# Designing a minibinder for a Flavobacteriales uracil DNA glycosylase superfamily protein

Target sequence: MKKIIDGKINPAEYGNASCKILWILKEANISAEDKEKEIDVCEGFRNDWHKKNALSTPTFRKIIYATYGILNPNVEWENVPYANQEAYEVIKKIAYININKFPANASSNDWEIKKAYDEGKDELLKQIEDLNPNVIIFGNTLKYFEEEDLARINWDITNTEKKYADNNTNNTAFYIISSDKLCINAYHPSYPMIVDKTYWHEIRNAYKIWKLNK

Starting binder: MEITLIEAQAAYDAYFAENPDEEEAYRELNDAMEQAAENGRQGEGYVVDVDDLSEEAQRVVREGEELL

Predicted starting complex, target first:
């Protein structure tokens, strides 16, 4: 089984971004027939292979809208372009990585993801450090990381106040690490009980609160 | 007629998988699903009232459900 290539969707656009955004998810859902192929997640997004189906793929749609909200924080929901059109282009500006670097079926349990972290964390933490993001968005994946491991790469949440983007829901938590580091822990973008508008709004709001703090 | 939030999202996703260039009723359905999520969080049930949707949004739901 071959390791999946992830990271910067488009290296030039990531490098030129004034706000470097990294999404960390659990794993890639790859068909059994494709398990012997080398899969490059970045190539698929960079070459628009997923653009046609972005509205029908909840994970991609919500990543696109939430990212759009951070990069365009003054655009209200009714003016956010469709994920399969103008808004799609924001995904080329981000980095996108999985904890599990190998293909998986669509139902790995928490123990399997935690095992993948424990076995591969040196490479994963180095990857995060090399990406050097301003904003990390954990798609319900922060729980798999050891806080001391994050602290060693300057993402220390242990001594940072946990905040919520909306205190009435507590869906989206965030930690203001510094003026150039924001940690967001959100639901996985495929989670059906939080719709596009709410997911976009809460992640955008965490970003806006961070920008207002010194 | 009421459908659950999960059923509404499934129909929506199925419809736009077959009709990727269509954008009709997208915003209306997303707003209705948002209201259903809010109502459910407040204990009123995670449901969409299809009869309250526009004719175009009702068509999207119906055709999406037929694809499941």
């Amino acid at each position: 089984m071959k390791k999946i290539i992830d990271g910067k969707i488009n290296p030039a656009e990531y490098g030129n971004a004034s706000c470097k955004i990294l999404w960390i998810l659990k794993e890639a859902n790859i068909s059994a027939e494709d398990k012997e192929k080398e899969i490059d997640v970045c190539e698929g997004f960079r070459n628009d292979w997923h653009k046609k189906n972005a509205l029908s793929t909840p994970t991609f749609r919500k990543i696109i809208y939430a990212t759009y909200g951070i990069l365009n924080p003054n655009v209200e929901w009714e003016n956010v372009p469709y994920a399969n059109q103008e808004a799609y282009e924001v995904i080329k500006k981000i980095a996108y990585i999985n904890i599990n670097k190998f293909p998986a079926n669509a139902s790995s349990n928490d123990w399997e993801i935690k095992k993948a972290y424990d076995e591969g964390k040196d490479e994963l933490l180095k990857q995060i450090e090399d990406l050097n993001p301003n904003v990390i968005i954990f798609g319900n994946t922060l729980k798999y990381f050891e806080e001391e491991d994050l602290a060693r790469i300057n993402w220390d949440i242990t001594n940072t106040e946990k905040k919520y983007a909306d205190n009435n829901t507590n869906n989206t938590a965030f930690y203001i690490i510094s003026s150039d580091k924001l940690c967001i822990n959100a639901y996985h973008p495929s989670y059906p009980m939080i719709v596009d508008k709410t997911y976009w709004h809460e992640i955008r709001n965490a970003y806006k609160i961070w920008k207002l703090n010194k | 007629m009421e459908i659950t939030l999960i059923e509404a999202q499934a129909a929506y996703d199925a419809y736009f998988a077959e009709n990727p260039d269509e954008e009709e009723a997208y915003r209306e359905l997303n707003d209705a699903m948002e209201q259903a999520a809010e109502n459910g969080r407040q204990g009123e049930g995670y449901v969409v009232d299809v009869d309250d949707l526009s004719e175009e949004a009702q068509r999207v739901v119906r055709e999406g459900e037929e694809l499941l």

None of these binders has been made or tested; all structures and binding effects are predictions.

## Step 1

Q: The starting binder has no reliable pose, so the contacts of its Tyr26, in helix 2, are unknown. What happens on changing tyrosine 26 to arginine?

A: The predicted effect is negative, and Tyr26 stays. The variant also lacks a reliable pose, so contacts cannot explain the result.

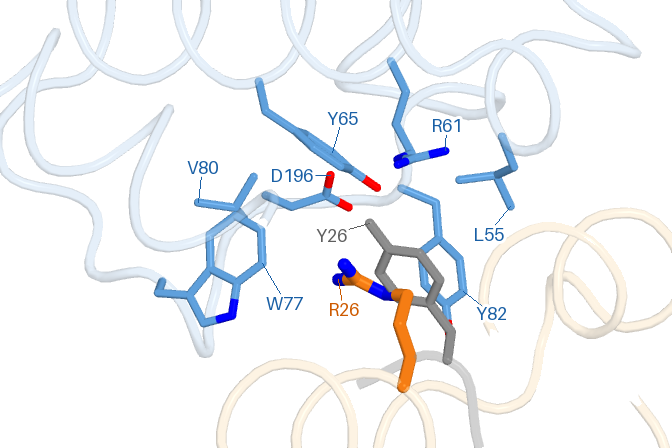
Tyrosine 26 to arginine, with the old side chain gray, the new one orange and target residues, including Leu55, Tyr65 and Tyr82, blue. Here and below, any dashes link polar atoms that lie close in one sampled model; some don't hold up in repeat predictions, and the text doesn't count them.

## Step 2

Q: The contacts of binder Glu23, in a loop, are likewise unknown. How does glutamate 23 to arginine fare?

A: Its predicted effect is positive, making this the running best. The binder takes a defined position, with Arg23 lying against target Tyr82 and Gln85 and hydrogen bonding to Asn84. Arginine's reach and hydrogen bond donors probably suit this target loop.

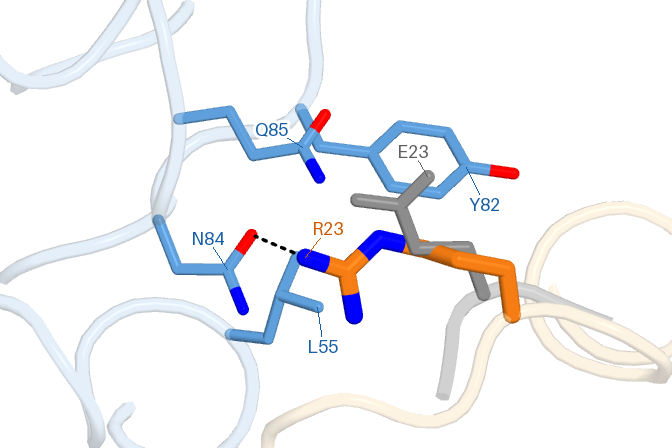
Glutamate 23 to arginine, with target Tyr82, Asn84 and Gln85.

## Step 3

Q: Binder Asn30, in helix 2, touches and hydrogen bonds to target Asp196. What does asparagine 30 to glutamate do?

A: The predicted effect is strongly negative, so Asn30 remains. The pose becomes uncertain. Together with binder Glu34, the new glutamate may bring too much negative charge near target Asp196.

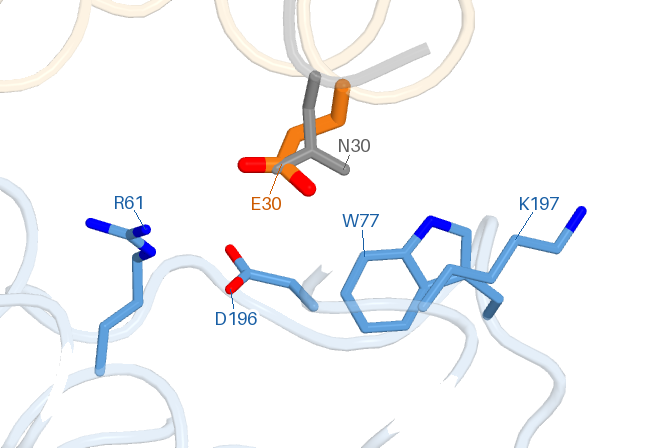
Asparagine 30 to glutamate, with target Arg61, Asp196 and Lys197.

## Step 4

Q: Binder Gln9, in helix 1, rests on target Pro192 and hydrogen bonds to its backbone. What follows from glutamine 9 to aspartate?

A: A large negative effect is predicted, and Gln9 stays. No dependable pose emerges, perhaps because aspartate is shorter and cannot donate a hydrogen bond to a backbone carbonyl.

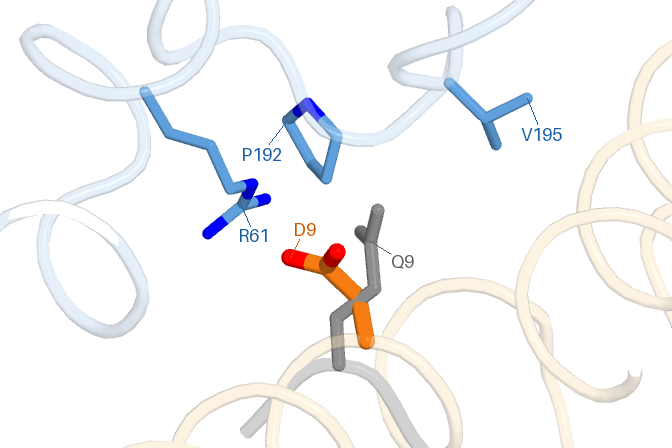
Glutamine 9 to aspartate, with target Arg61, Pro192 and Val195.

## Step 5

Q: Binder Tyr46, in a loop, lies against target Met193. What about tyrosine 46 to aspartate?

A: Here the predicted effect is negative, and the change is dropped. Asp46 only grazes Met193, whose nonpolar side chain probably prefers a ring to a small charged group. New contacts elsewhere, from binder Tyr12 to target Arg61 and binder Tyr26 to target Tyr65 and Asp196, apparently do not compensate.

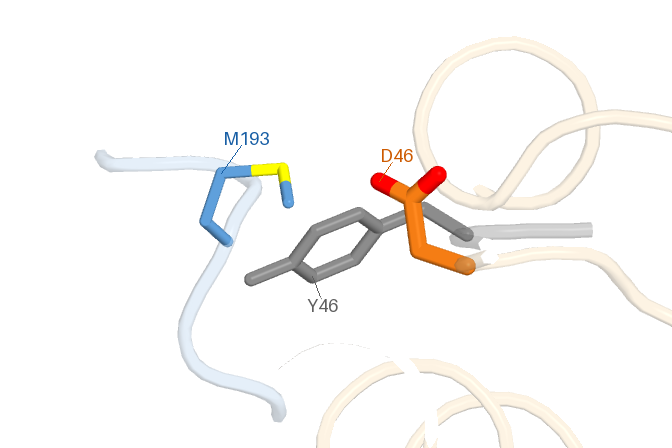
Tyrosine 46 to aspartate, with target Met193.

## Step 6

Q: Binder Arg27, in helix 2, hydrogen bonds to the backbone of target Val80 and leans on Tyr82. How does arginine 27 to histidine compare?

A: Its predicted effect is strongly negative, so Arg27 stays. The binder has no clear placement. Histidine may be too short to reach that backbone.

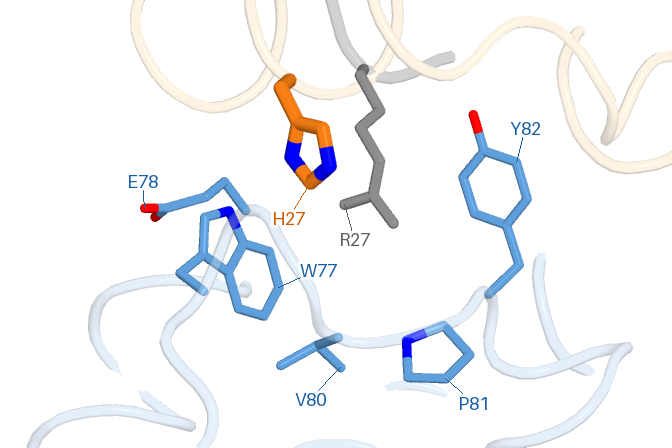
Arginine 27 to histidine, with target Val80, Pro81 and Tyr82.

## Step 7

Q: In binder helix 2, Asn30 hydrogen bonds to target Asp196, while Glu34 touches target Val195 and hydrogen bonds to Thr198. What comes of combining asparagine 30 to glutamate with glutamate 34 to threonine?

A: The predicted effect is strongly positive, and both changes enter the running best. Thr34 keeps the Val195 contact, and binder Ala37 joins it there. Glu30 sits near the similarly charged Asp196.

Only Thr34 separates this design from the step 3 variant, so threonine helps when Glu30 is present. It may ease the buildup of negative charge while offering valine a methyl group. Whether Glu30 improves on asparagine here is untested.

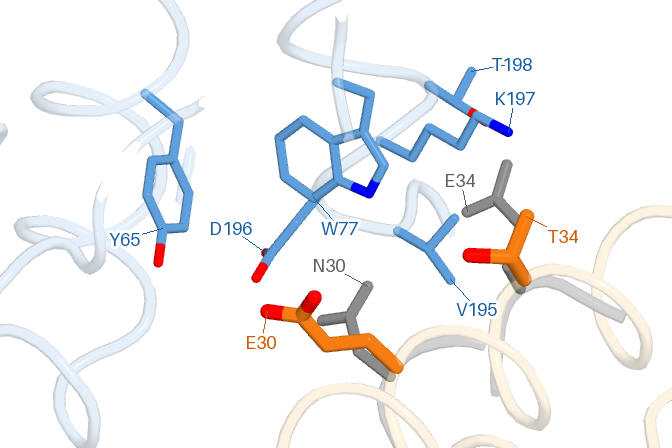
Asparagine 30 to glutamate and glutamate 34 to threonine, with target Val195, Asp196 and Thr198.

## Step 8

Q: Binder Glu30 lies near target Asp196, another acid. What is the result of glutamate 30 to lysine?

A: A strongly negative effect is predicted, and Glu30 remains. The pose is no longer reliable. Lysine might be expected to attract Asp196, so that charge pairing does not explain the result.

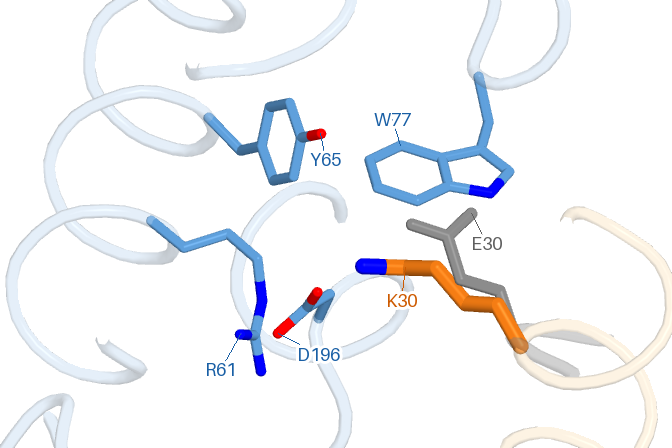
Glutamate 30 to lysine, laid onto the earlier design's pose, with target Arg61, Tyr65 and Asp196.

## Step 9

Q: Binder Gln9 still touches target Pro192 and bonds to its backbone. How does glutamine 9 to aspartate fare alongside Glu30 and Thr34?

A: Again the predicted effect is strongly negative, and Gln9 stays. Placement becomes uncertain, as in step 4, plausibly through loss of the same hydrogen bond.

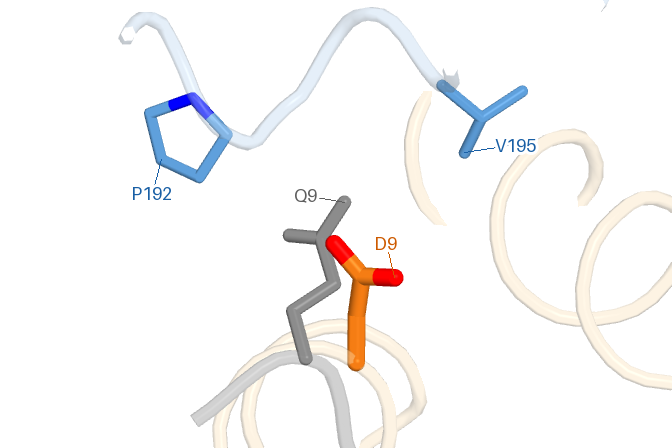
Glutamine 9 to aspartate, laid onto the earlier design's pose, with target Pro192 and Val195.

## Step 10

Q: Binder Gln9 meets target Pro192, and binder Thr34 meets target Val195. What happens with glutamine 9 to aspartate plus threonine 34 to glutamate?

A: The pair has a large negative predicted effect, and neither change is kept. There is no trustworthy pose. Either could contribute: Asp9 is unfavorable alone, and Glu34 restores the acidic pair of step 3.

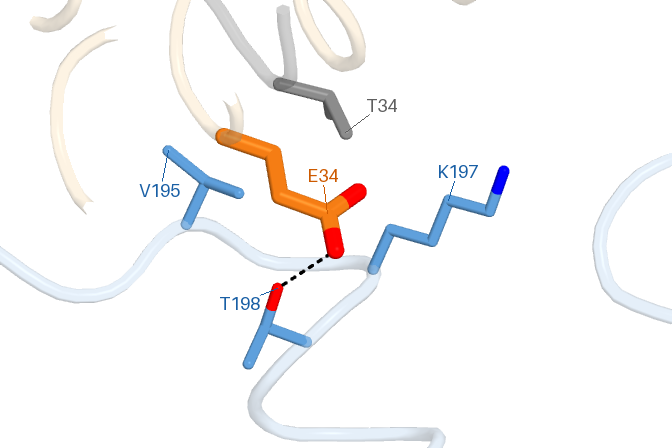
Threonine 34 to glutamate, with target Val195, Lys197 and Thr198.

## Step 11

Q: With binder Glu30 close to target Asp196, what does glutamate 30 to leucine do?

A: The predicted effect is strongly negative, leaving Glu30 in place. The binder loses its defined position. Neither removing nor reversing this charge helps, and the contacts do not reveal why.

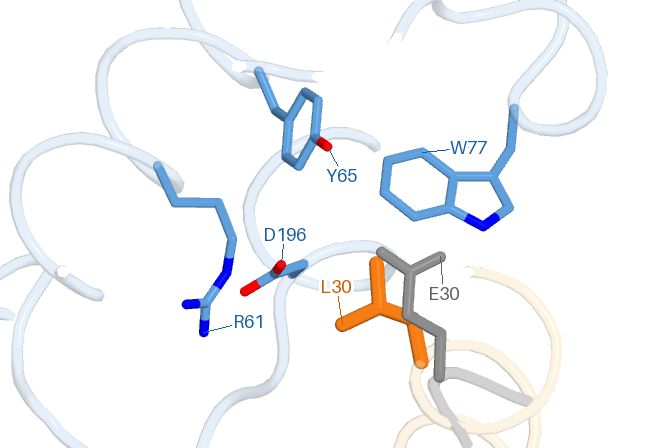
Glutamate 30 to leucine, with target Arg61, Trp77 and Asp196.

## Step 12

Q: Binder Tyr12, in helix 1, lightly brushes target Arg61 and Asp196. What about tyrosine 12 to methionine?

A: A large positive effect is predicted, and Met12 joins the running best. It makes no persistent target contact, so the benefit may be indirect. A slimmer, flexible side chain could let neighboring residues settle better.

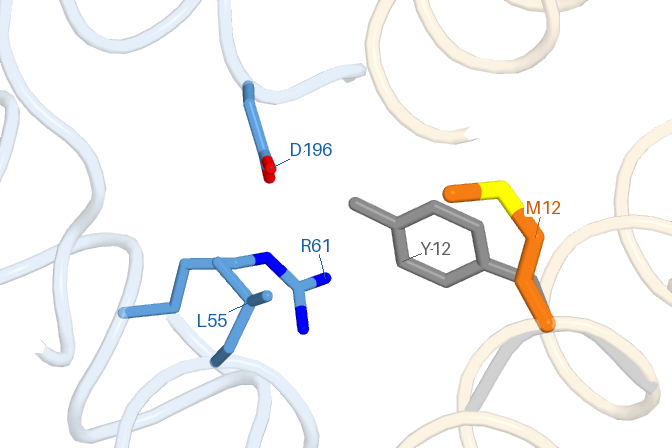
Tyrosine 12 to methionine, with target Leu55, Arg61 and Asp196.

## Step 13

Q: Binder Arg27 still bonds to the backbone of target Val80 and rests against Tyr82. How does arginine 27 to aspartate fare?

A: Its predicted effect is strongly negative, so Arg27 stays. Asp27 touches and hydrogen bonds to Tyr82 but loses Val80. As with histidine, this suggests that the site needs a long hydrogen bond donor.

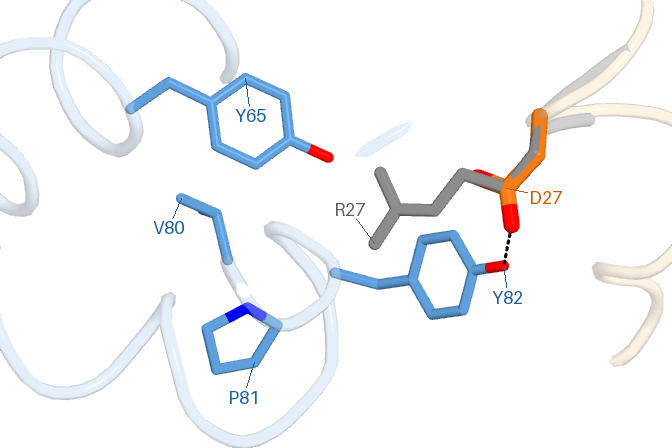
Arginine 27 to aspartate, with target Val80, Pro81 and Tyr82.

## Step 14

Q: Binder Asp13, in helix 1, touches target Ser56 and Pro58 and forms a salt bridge with Arg61; binder Tyr46 contacts target Met193. What follows from aspartate 13 to leucine with tyrosine 46 to valine?

A: Together they have a strongly negative predicted effect, and both are dropped. No reliable pose remains. Leucine cannot form the salt bridge and valine offers less surface than tyrosine, but their contributions cannot be separated.

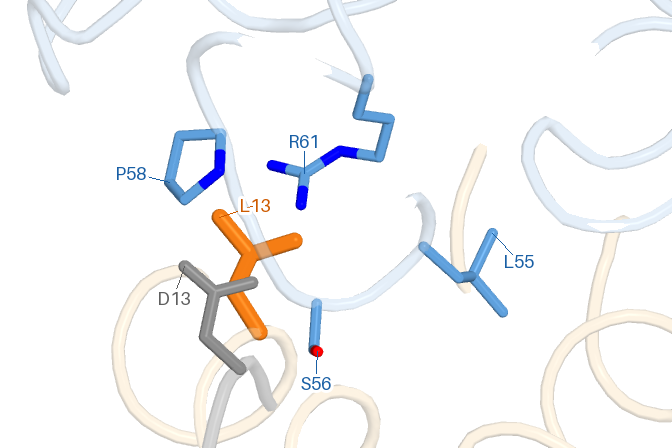
Aspartate 13 to leucine, laid onto the earlier design's pose, with target Ser56, Pro58 and Arg61.

## Step 15

Q: Binder Phe16, in helix 1, makes glancing contact with target Ser56. What does phenylalanine 16 to serine do?

A: The predicted effect is strongly negative, and Phe16 stays. The pose becomes uncertain, which so faint a contact hardly explains. The ring may instead support the binder's own fold.

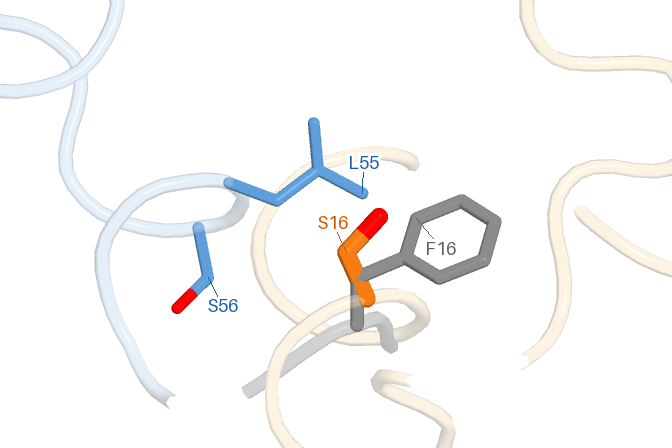
Phenylalanine 16 to serine, with target Leu55 and Ser56.

## What this target wants

The overall best design comes from step 12 and carries Met12, Arg23, Glu30 and Thr34. It ranks far above the start, with a confidently predicted interface.

Its sequence: MEITLIEAQAAMDAYFAENPDEREAYRELEDAMTQAAENGRQGEGYVVDVDDLSEEAQRVVREGEELL

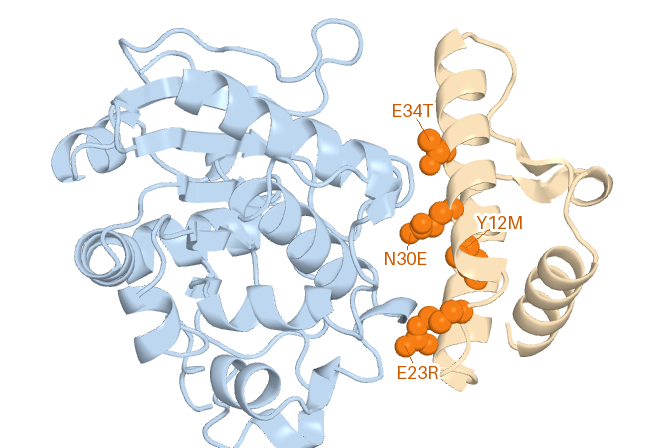
The final complex, with the target pale blue, the binder pale orange and side chains that differ from the start as orange spheres.

The predictions favor long hydrogen bond donors facing the target loop from Val80 to Gln85, supplied by binder Arg23 and Arg27. Beside them, the binder's aromatic Tyr26 lies against target Leu55 and Tyr82 and hydrogen bonds to Tyr65. Binder Asp13 pairs with target Arg61, though it is never changed alone.

Along target Pro192, Met193 and Val195, the predictions favor uncharged side chains with nonpolar surface, notably binder Tyr46 and Thr34. Binder Leu5, Ile6 and Ala37 also cover this patch but are never varied.

Other predicted preferences in the binder are less clear from its final contacts: methionine over tyrosine at 12, phenylalanine over serine at 16, glutamate over lysine or leucine at 30, and glutamine at 9, whose Pro192 bond appears only in earlier designs. The predictions argue against aspartate at binder positions 9, 27 and 46, histidine at 27, arginine at 26, and glutamates at 30 and 34 together.